# Mutating an antibody Fv against bacterial ribonuclease H

The target was bacterial ribonuclease H: MVRGCFDGASRGNPGEACAGAFLEDQDGKVLWECSQYLGVRTNNEAEYEALLRLLEEARRRGVAELEVCGDSRLVVCQVNRQWKINLPHLRELASRAWELMEGMKVTLRWVPREQNARADALSNRALDERKRG

The starting Fv, with VH and VL each numbered sequentially, was: VH: EVQLQESGPSLVKPSQTLSLTCSVTGDSVADHTWSWIRKFPGNKLEYMGYINYSGRTYYHPSLKSRISITRDTSKNQHYLQLSSVTTEDTATYYCANFGLSYWGEGTLVTVSA VL: DIVLTQSPATLSVTPGDSVSLSCRASQSVDFFLHWYQQKSHESPRLLIKYVDMLVSGIPSRFSGSGSGTDFTLSINSVETEDFGMYFCQQSGGLPFTFGGGTKLEIK

Folding the sequences together gives this model.
């Protein structure tokens, strides 16, 4: 089973934001990593964008079964349809996530931030690289 | 606005290869996943397969030995080939996006001696 | 393959009636269930995606409900342009599959 984690980071809400995500195989071998500057976004938007990039890559690879972890309770609960999505732009992001999940068996679950260290490092790397530029 | 249009022969003889083209306007074939679906007499719909934005394909298991879905991104087209056809392949063939929200007009292909 | 069973096969109604169409899946498709309308000589038209999300441009008299294996399309006060075939479709597992359809016809 392929496994992945995502994290969105922003410096301010809204603020400069980045997406961090990765995929690994069942043996823990890293298949793919993403560290991408997003421009100015809210915290929730950055988290959604990180999830979307993870799902896009899983789809590109033809992954049939995927476990996804993130430390945003809002994104996890909205995408799992455990929480109502009141904001139209978040509903649009969730709809994009659902389309990417079609034909895959995706298990999306919440983890504490300290258990999401790799994805967090990837999101902060992109922010750190932007400061140097 | 995305528009899809199927084209190809309407009559194919048994044992030949059915070949159809889907022409796409309003979006890039290279950027998305594209589907083929067919509707048999009697209103049965069958999802045939897709080609994704990296060029990887998925085929319905019952068609896997006979089907090929390809694309030409420079022409903004994608294609269906179904080999060794029989009269049971007579159907209206549709191309669509992956989410099945945009459909072509469909083209009836009759397989007959 | 995930089998989608639609019932009834045919539903005869008078314009103004309210109706419900059933779709049952052989295994859970979670919320990856969609509804289409197809009129004679036309392509399928997506009405509702993900159980209950009405597609832009589709009249509000259409609504959807259900989860897992049991789903319903409702049409409140059927209009003459609503007659035709209705299909459910699942995208929870490959191959994607369609129901056998329900024909909505004038009584």
């Amino acid at each position: 089973m392929v496994r992945g984690c995502f994290d969105g980071a922003s410096r301010g809400n809204p603020g400069e934001a980045c997406a961090g995500a990765f995929l690994e195989d069942q043996d823990g071998k890293v298949l793919w990593e993403c560290s991408q500057y997003l421009g100015v976004r809210t915290n929730n938007e950055a988290e959604y964008e990180a999830l979307l990039r993870l799902l896009e890559e899983a789809r590109r690879r033809g992954v049939a079964e995927l476990e996804v972890c993130g430390d945003s309770r809002l994104v996890v609960c909205q995408v799992n349809r455990q929480w109502k999505i009141n904001l139209p732009h978040l509903r649009e992001l969730a709809s994009r996530a659902w389309e990417l999940m079609e034909g895959m068996k995706v298990t999306l679950r919440w983890v504490p931030r300290e258990q999401n260290a790799r994805a967090d490092a990837l999101s902060n790397r992109a922010l750190d690289e932007r400061k140097r530029g | 606005e995305v528009q899809l249009q199927e084209s190809g022969p309407s009559l194919v003889k048994p044992s030949q290869t059915l070949s159809l083209t889907c022409s796409v306007t309003g979006d890039s074939v290279a950027d998305h996943t594209w589907s083929w679906i067919r509707k048999f007499p009697g209103n049965k719909l069958e999802y045939m397969g897709y080609i994704n934005y990296s060029g990887r394909t998925y085929y319905h298991p019952s068609l896997k030995s006979r089907i090929s879905i390809t694309r030409d991104t420079s022409k903004n087209q994608h294609y269906l080939q179904l080999s060794s056809v029989t009269t049971e392949d007579t159907a209206t063939y549709y191309c669509a996006n992956f989410g099945l929200s945009y459909w072509g007009e469909g083209t009836l292909v009759t397989v007959s001696a | 393959d995930i089998v989608l069973t639609q019932s009834p096969a045919t539903l005869s109604v008078t314009p103004g009636d309210s109706v419900s169409l059933s779709c049952r899946a052989s295994q859970s498709v979670d919320f990856f269930l969609h509804w289409y309308q197809q009129k004679s000589h036309e392509s399928p038209r997506l009405l509702i995606k993900y159980v209950d999300m009405l597609v832009s441009g589709i009249p509000s008299r259409f609504s959807g409900s259900g989860s897992g294996t049991d789903f319903t399309l409702s049409i409140n006060s059927v209009e003459t342009e609503d007659f035709g075939m209705y299909f459910c479709q699942q995208s929870g597992g490959l191959p994607f599959t369609f129901g056998g359809g329900t024909k909505l016809e004038i009584k």

All structures and effects on binding described here came from computation rather than measurement.

## 1. VL Y50M

The VL Y50M mutation was predicted to weaken binding greatly. In the starting design, VL Tyr50 of CDR-L2 lay against target Trp98 and Glu102. It hydrogen-bonded to that glutamate, to the backbone of target Glu99 and, through its own backbone, to target Arg81.

The methionine variant could not be placed reliably on the target. Methionine has neither a flat ring nor a hydroxyl, so it probably could not supply the same mix of packing and polar contacts. The starting sequence remained the working design.

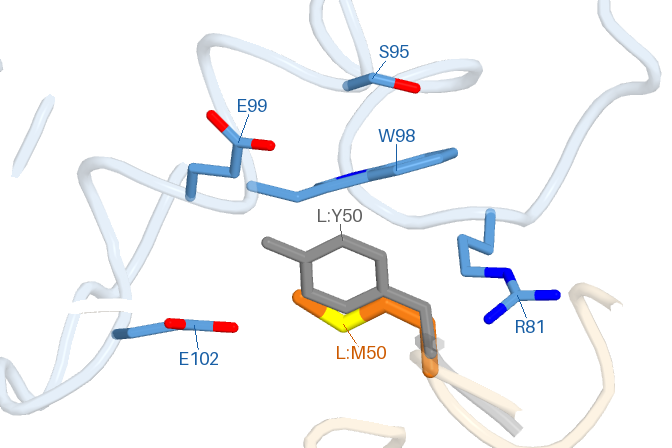
VL Y50M is shown with the old side chain in gray, the new one in orange, and target Arg81, Ser95, Trp98, Glu99 and Glu102 in blue. These views use one predicted model apiece and draw its polar contacts as dashes; the text counts only contacts that most of the models share.

## 2. VL F32T and D52K

With VL F32T and D52K together, the Fv was predicted to bind far more weakly. VL Phe32 in CDR-L1 had rested against target Trp98, Met101 and Glu102, while VL Asp52 in CDR-L2 had formed a salt bridge with target Arg81.

No dependable bound structure emerged. Threonine offers much less packing surface than phenylalanine, and lysine would put a positive charge near an arginine. Either could have been responsible, and neither was kept.

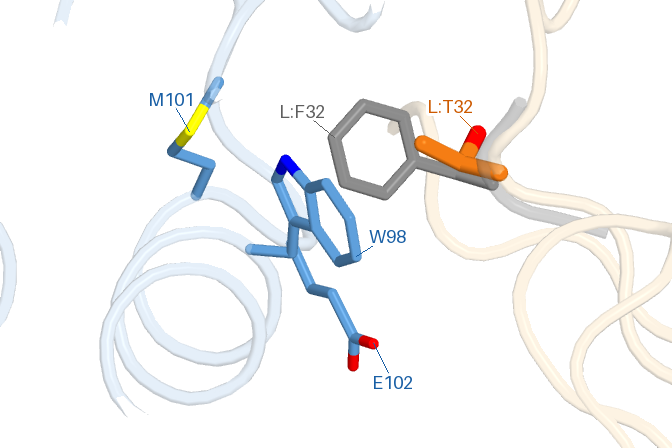
VL F32T is laid onto the earlier design's pose beside target Trp98, Met101 and Glu102.

## 3. VH G99D and VL D52S

Pairing VH G99D with VL D52S was predicted to weaken binding severely. VH Gly99 in CDR-H3 had made no consistent target contact, and the variant's position on the target was uncertain.

Serine lacks the charge that VL Asp52 used to pair with target Arg81. The new VH aspartate might also have restricted its loop or repelled target Glu99 and Glu102. These effects could not be separated, and the pair was dropped.

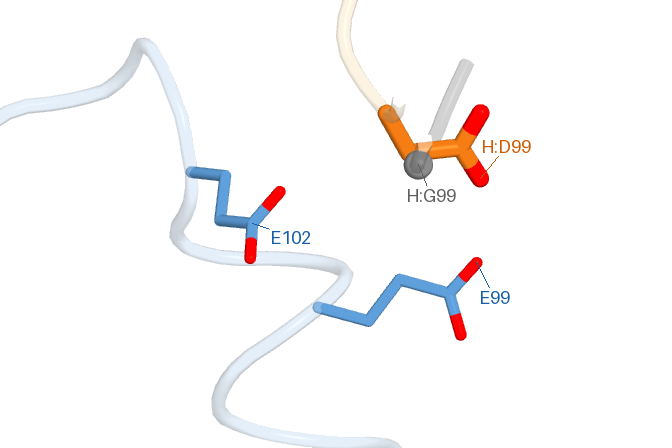
VH G99D is shown with target Glu99 and Glu102.

## 4. VL D30Q

The VL D30Q variant was predicted to bind much more tightly and became the working design. VL Asp30 in CDR-L1 had no lasting contact with the target, whereas the glutamine just reached Val106, on a target strand.

So light a contact did not explain so large a gain. Glutamine is longer and uncharged, and its amide can donate hydrogen bonds, which may have suited the strand's backbone better than a carboxylate did.

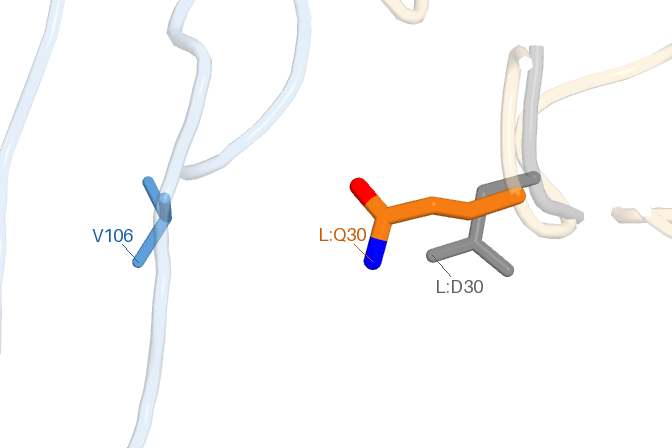
VL D30Q is shown beside target Val106.

## 5. VL F31K and Y50K

Introducing VL F31K and Y50K was predicted to weaken binding sharply. In the working design, VL Phe31 of CDR-L1 lay against target Asn80, Arg81 and Trp98, and VL Tyr50 also met that tryptophan.

The variant had no trustworthy binding arrangement. Flexible lysines probably replaced the aromatic packing poorly while bringing positive charge close to target Arg81, although their separate costs were unknown. Both rings were retained.

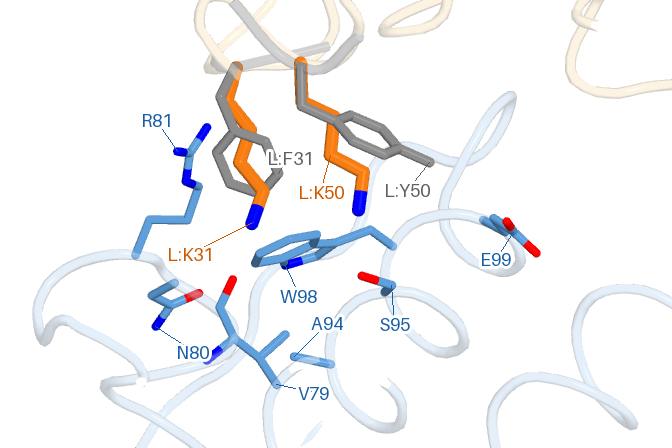
VL F31K and Y50K are laid onto the earlier design's pose, with target residues including Asn80, Arg81, Trp98 and Glu99.

## 6. VL S91D

An Fv carrying VL S91D was predicted to bind far more weakly. VL Ser91 in CDR-L3 had sat against target Glu102 and shared a backbone hydrogen bond with target Gly103.

The new contacts could not be assigned with confidence. Aspartate can make the same backbone bond in principle, so the likelier problem was a larger, negative side chain beside the target glutamate. Serine stayed.

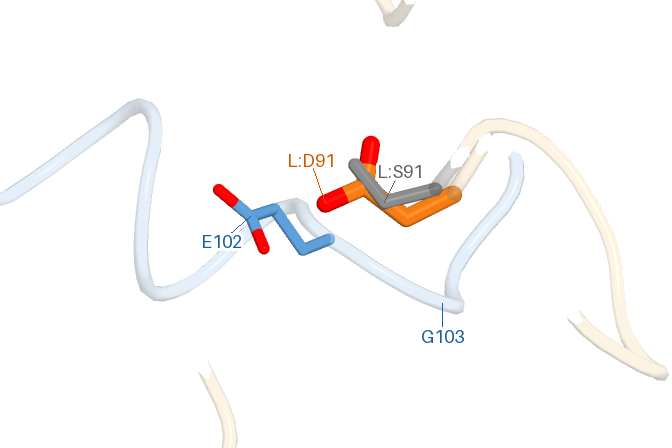
VL S91D is laid onto the earlier design's pose next to target Glu102 and Gly103.

## 7. VH N52L and R56W

The combination of VH N52L and R56W, both in CDR-H2, was predicted to leave binding about the same. VH Asn52 had lacked a stable contact, and the leucine now leaned on target Arg59. VH Arg56 had hydrogen-bonded to the backbone of target Arg61, whereas the tryptophan lay against target Arg60. VH Phe98 also gained contact with target Glu99.

The added packing may simply have offset the lost hydrogen bond. Neither mutation was carried forward.

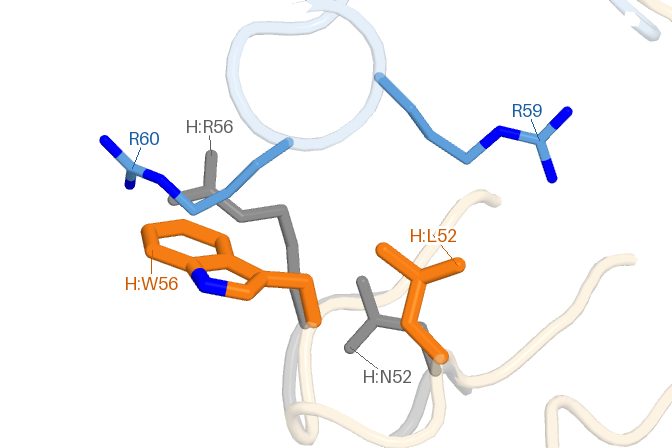
VH N52L and R56W are shown with target Arg59 and Arg60, with the old binder laid onto the new pose.

## 8. VH Y53L

VH Y53L made little difference to predicted binding. In this working design, VH Tyr53 of CDR-H2 only grazed Glu56 and Arg60 on a target helix, and leucine kept a faint contact with the arginine. A ring so loosely engaged probably had little to lose. The tyrosine was left in place.

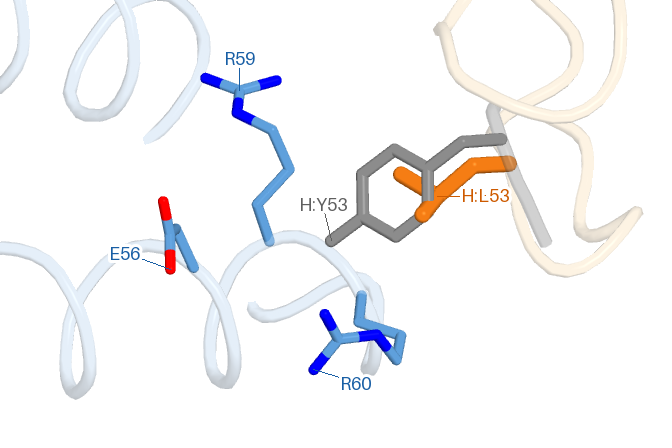
VH Y53L is shown with target Glu56, Arg59 and Arg60.

## 9. VH R56F and VL L94M

Together, VH R56F and VL L94M were predicted to strengthen binding, and both entered the working design. VH Phe56 settled against target Gly62, replacing the arginine's hydrogen bond to the backbone of target Arg61. In CDR-L3, VL Met94 covered target Gly103 as leucine had.

Glycine leaves its backbone accessible to a flat ring, and removing a positive charge beside the target's run of arginines may also have helped. Alternatively, the flexible methionine may have fitted better. Neither mutation was tested alone, so the gain belonged to the pair.

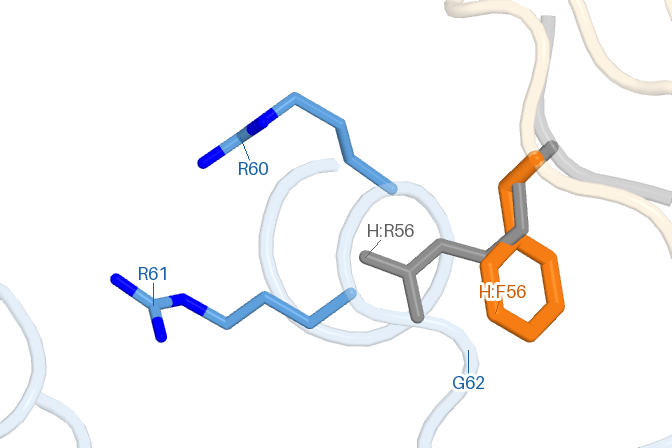
VH R56F is shown with target Arg60, Arg61 and Gly62.

## 10. VH F56Y

The VH F56Y variant was predicted to bind about as tightly as the working design. Where phenylalanine had rested on target Gly62, tyrosine only brushed that residue and target Arg60. The hydrogen bond from VL Tyr50 to the backbone of target Glu99 also disappeared. The extra hydroxyl brought no evident benefit, and phenylalanine was kept.

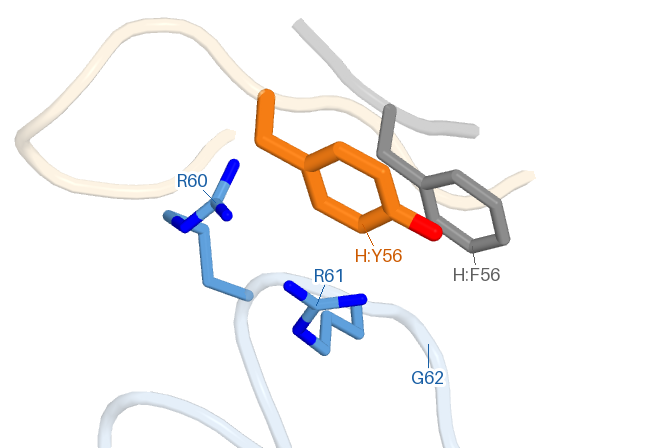
VH F56Y is shown beside target Arg60, Arg61 and Gly62.

## 11. VL D52E

VL D52E was predicted to weaken binding and was not adopted. Glutamate preserved the salt bridge with target Arg81, while VL Tyr50 lost its hydrogen bond to the backbone of target Glu99.

That bond had also vanished in variant 10 without a clear penalty, so the contacts did not fully explain the result. The longer side chain may have reached the arginine in a less comfortable geometry.

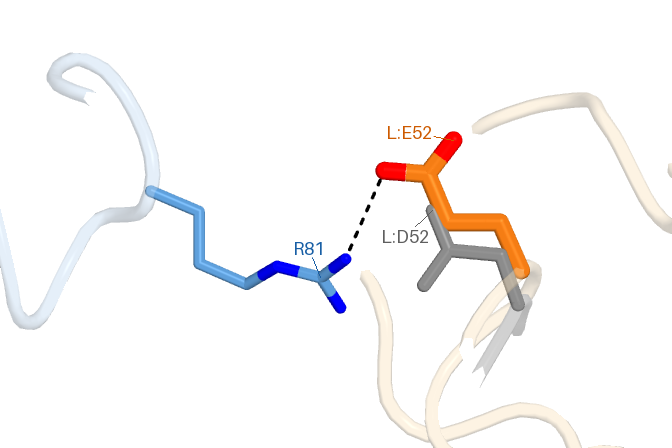
VL D52E is shown with target Arg81.

## 12. VL G92F

With VL G92F, the Fv was predicted to bind more tightly, and this variant became the working design. VL Gly92 in CDR-L3 had only skimmed target Met104 and Lys105. The phenylalanine lay against that lysine, and its backbone hydrogen-bonded to the backbones of target Gly103, Met104 and Lys105.

Replacing a flexible glycine may have steadied the binder's loop for backbone pairing, while the lysine's hydrocarbon stem offered a surface for the ring. Elsewhere, VH Asn52 gained hydrogen bonds to the backbones of target Arg59 and Arg60, and VH Ser54 to that of target Arg60.

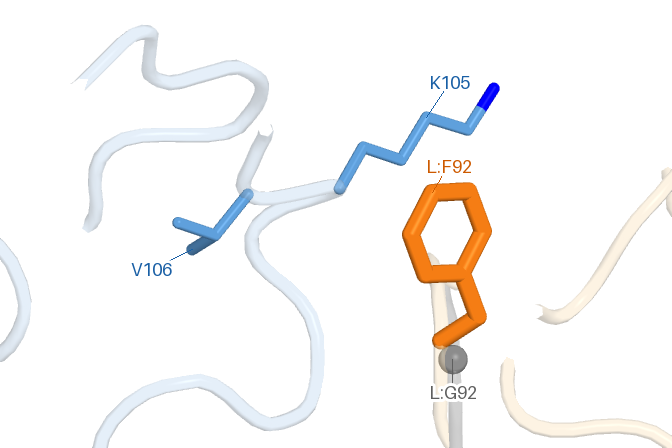
VL G92F is shown with target Lys105 and Val106.

## 13. VH S54N

Predicted binding was essentially unchanged by VH S54N. VH Ser54 in CDR-H2 had touched target Arg60 and hydrogen-bonded to its backbone, but asparagine made only a glancing contact. VH Asn52 lost its bonds to target Arg59 and Arg60, and VH Tyr53 lost its bond to the backbone of target Glu56.

Such losses without a clear cost suggested that these CDR-H2 hydrogen bonds contributed little overall. The working design kept serine.

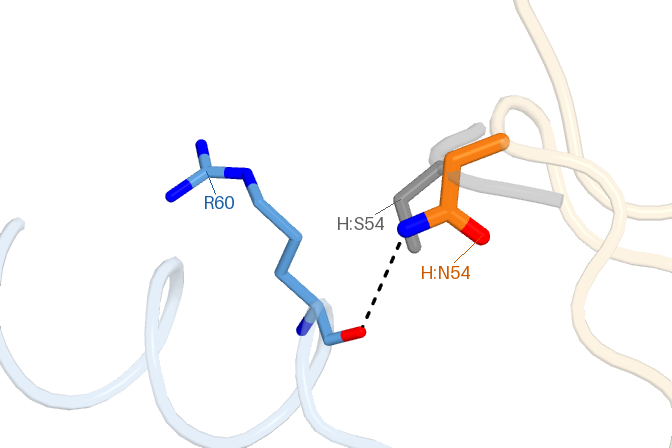
VH S54N is shown beside target Arg60.

## 14. VH F56L

VH F56L was predicted to have no appreciable effect on binding and was not carried forward. Leucine exchanged the ring's packing against target Gly62 for light contacts with target Arg60, Arg61 and Gly62. Taken with the tyrosine variant, this suggested a tolerant position that did not require an aromatic ring.

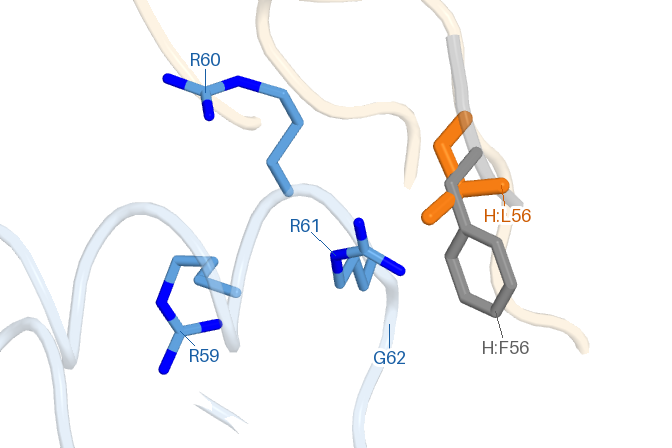
VH F56L is shown with target Arg59, Arg60, Arg61 and Gly62.

## 15. VL Y50D and S91A

The variant combining VL Y50D and S91A was predicted to bind much more weakly. VL Tyr50 and VL Ser91 had both contacted and hydrogen-bonded to target Glu102, and no reliable complex was obtained after their replacement.

Aspartate removed the ring that had met target Trp98 and probably repelled the glutamate, while alanine removed a hydroxyl. The tyrosine's loss was a plausible cause given variant 1, but the alanine's share was unknown. Both mutations were discarded.

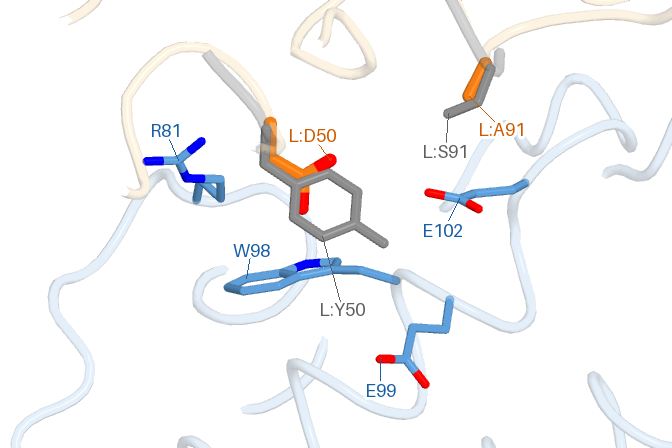
VL Y50D and S91A are laid onto the earlier design's pose with target Arg81, Trp98, Glu99 and Glu102.

## 16. VL M94Y

VL M94Y was predicted to weaken binding greatly, so methionine stayed. Tyrosine still lay against target Gly103, and VL Phe96 gained contact with that glycine. However, hydrogen bonds to the target's backbone were lost between VL Phe92 and target Met104, VL Gln30 and target Val106, and VH Asn52 and target Arg60.

The bulky, rigid ring may have shifted the Fv enough to disturb other contacts while preserving its own.

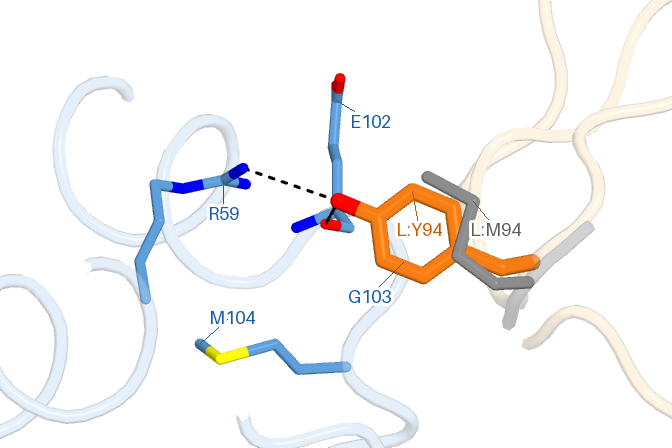
VL M94Y is shown with target Arg59, Glu102, Gly103 and Met104.

## The final design and what the target favors

The best design overall was variant 12, which carried VH R56F with VL D30Q, G92F and L94M. It was predicted to bind far more tightly than the starting Fv, and its interface was modelled with confidence.

Its sequence was: VH: EVQLQESGPSLVKPSQTLSLTCSVTGDSVADHTWSWIRKFPGNKLEYMGYINYSGFTYYHPSLKSRISITRDTSKNQHYLQLSSVTTEDTATYYCANFGLSYWGEGTLVTVSA VL: DIVLTQSPATLSVTPGDSVSLSCRASQSVQFFLHWYQQKSHESPRLLIKYVDMLVSGIPSRFSGSGSGTDFTLSINSVETEDFGMYFCQQSFGMPFTFGGGTKLEIK

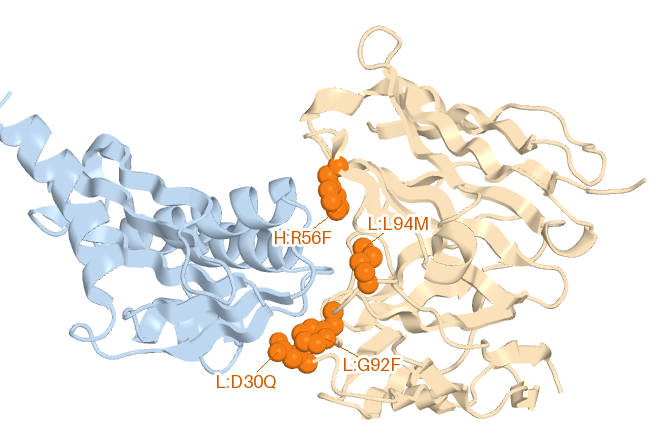
The final complex is shown with the target in pale blue, the binder in pale orange, and side chains that differ from the start as orange spheres.

The predictions favored an interface carried mainly by VL. Aromatic side chains at VL 31, 32 and 50 gathered around target Trp98, although only VL Tyr50 was tested alone. Target Arg81 was best matched by aspartate at VL 52, where even glutamate fared worse, and target Glu102 by neutral hydrogen-bond donors, VL Tyr50 and Ser91.

Along target Gly103 to Val106, the predictions favored glutamine over aspartate at VL 30, phenylalanine over glycine at VL 92, and a flexible hydrophobic side chain at VL 94. CDR-H2 was more forgiving, with phenylalanine, tyrosine and leucine about equivalent at VH 56.

The changes to avoid, by these predictions, were stripping rings from around target Trp98, placing positive charge near target Arg81 or negative charge near target Glu102, and crowding VL 94 with a bulky ring.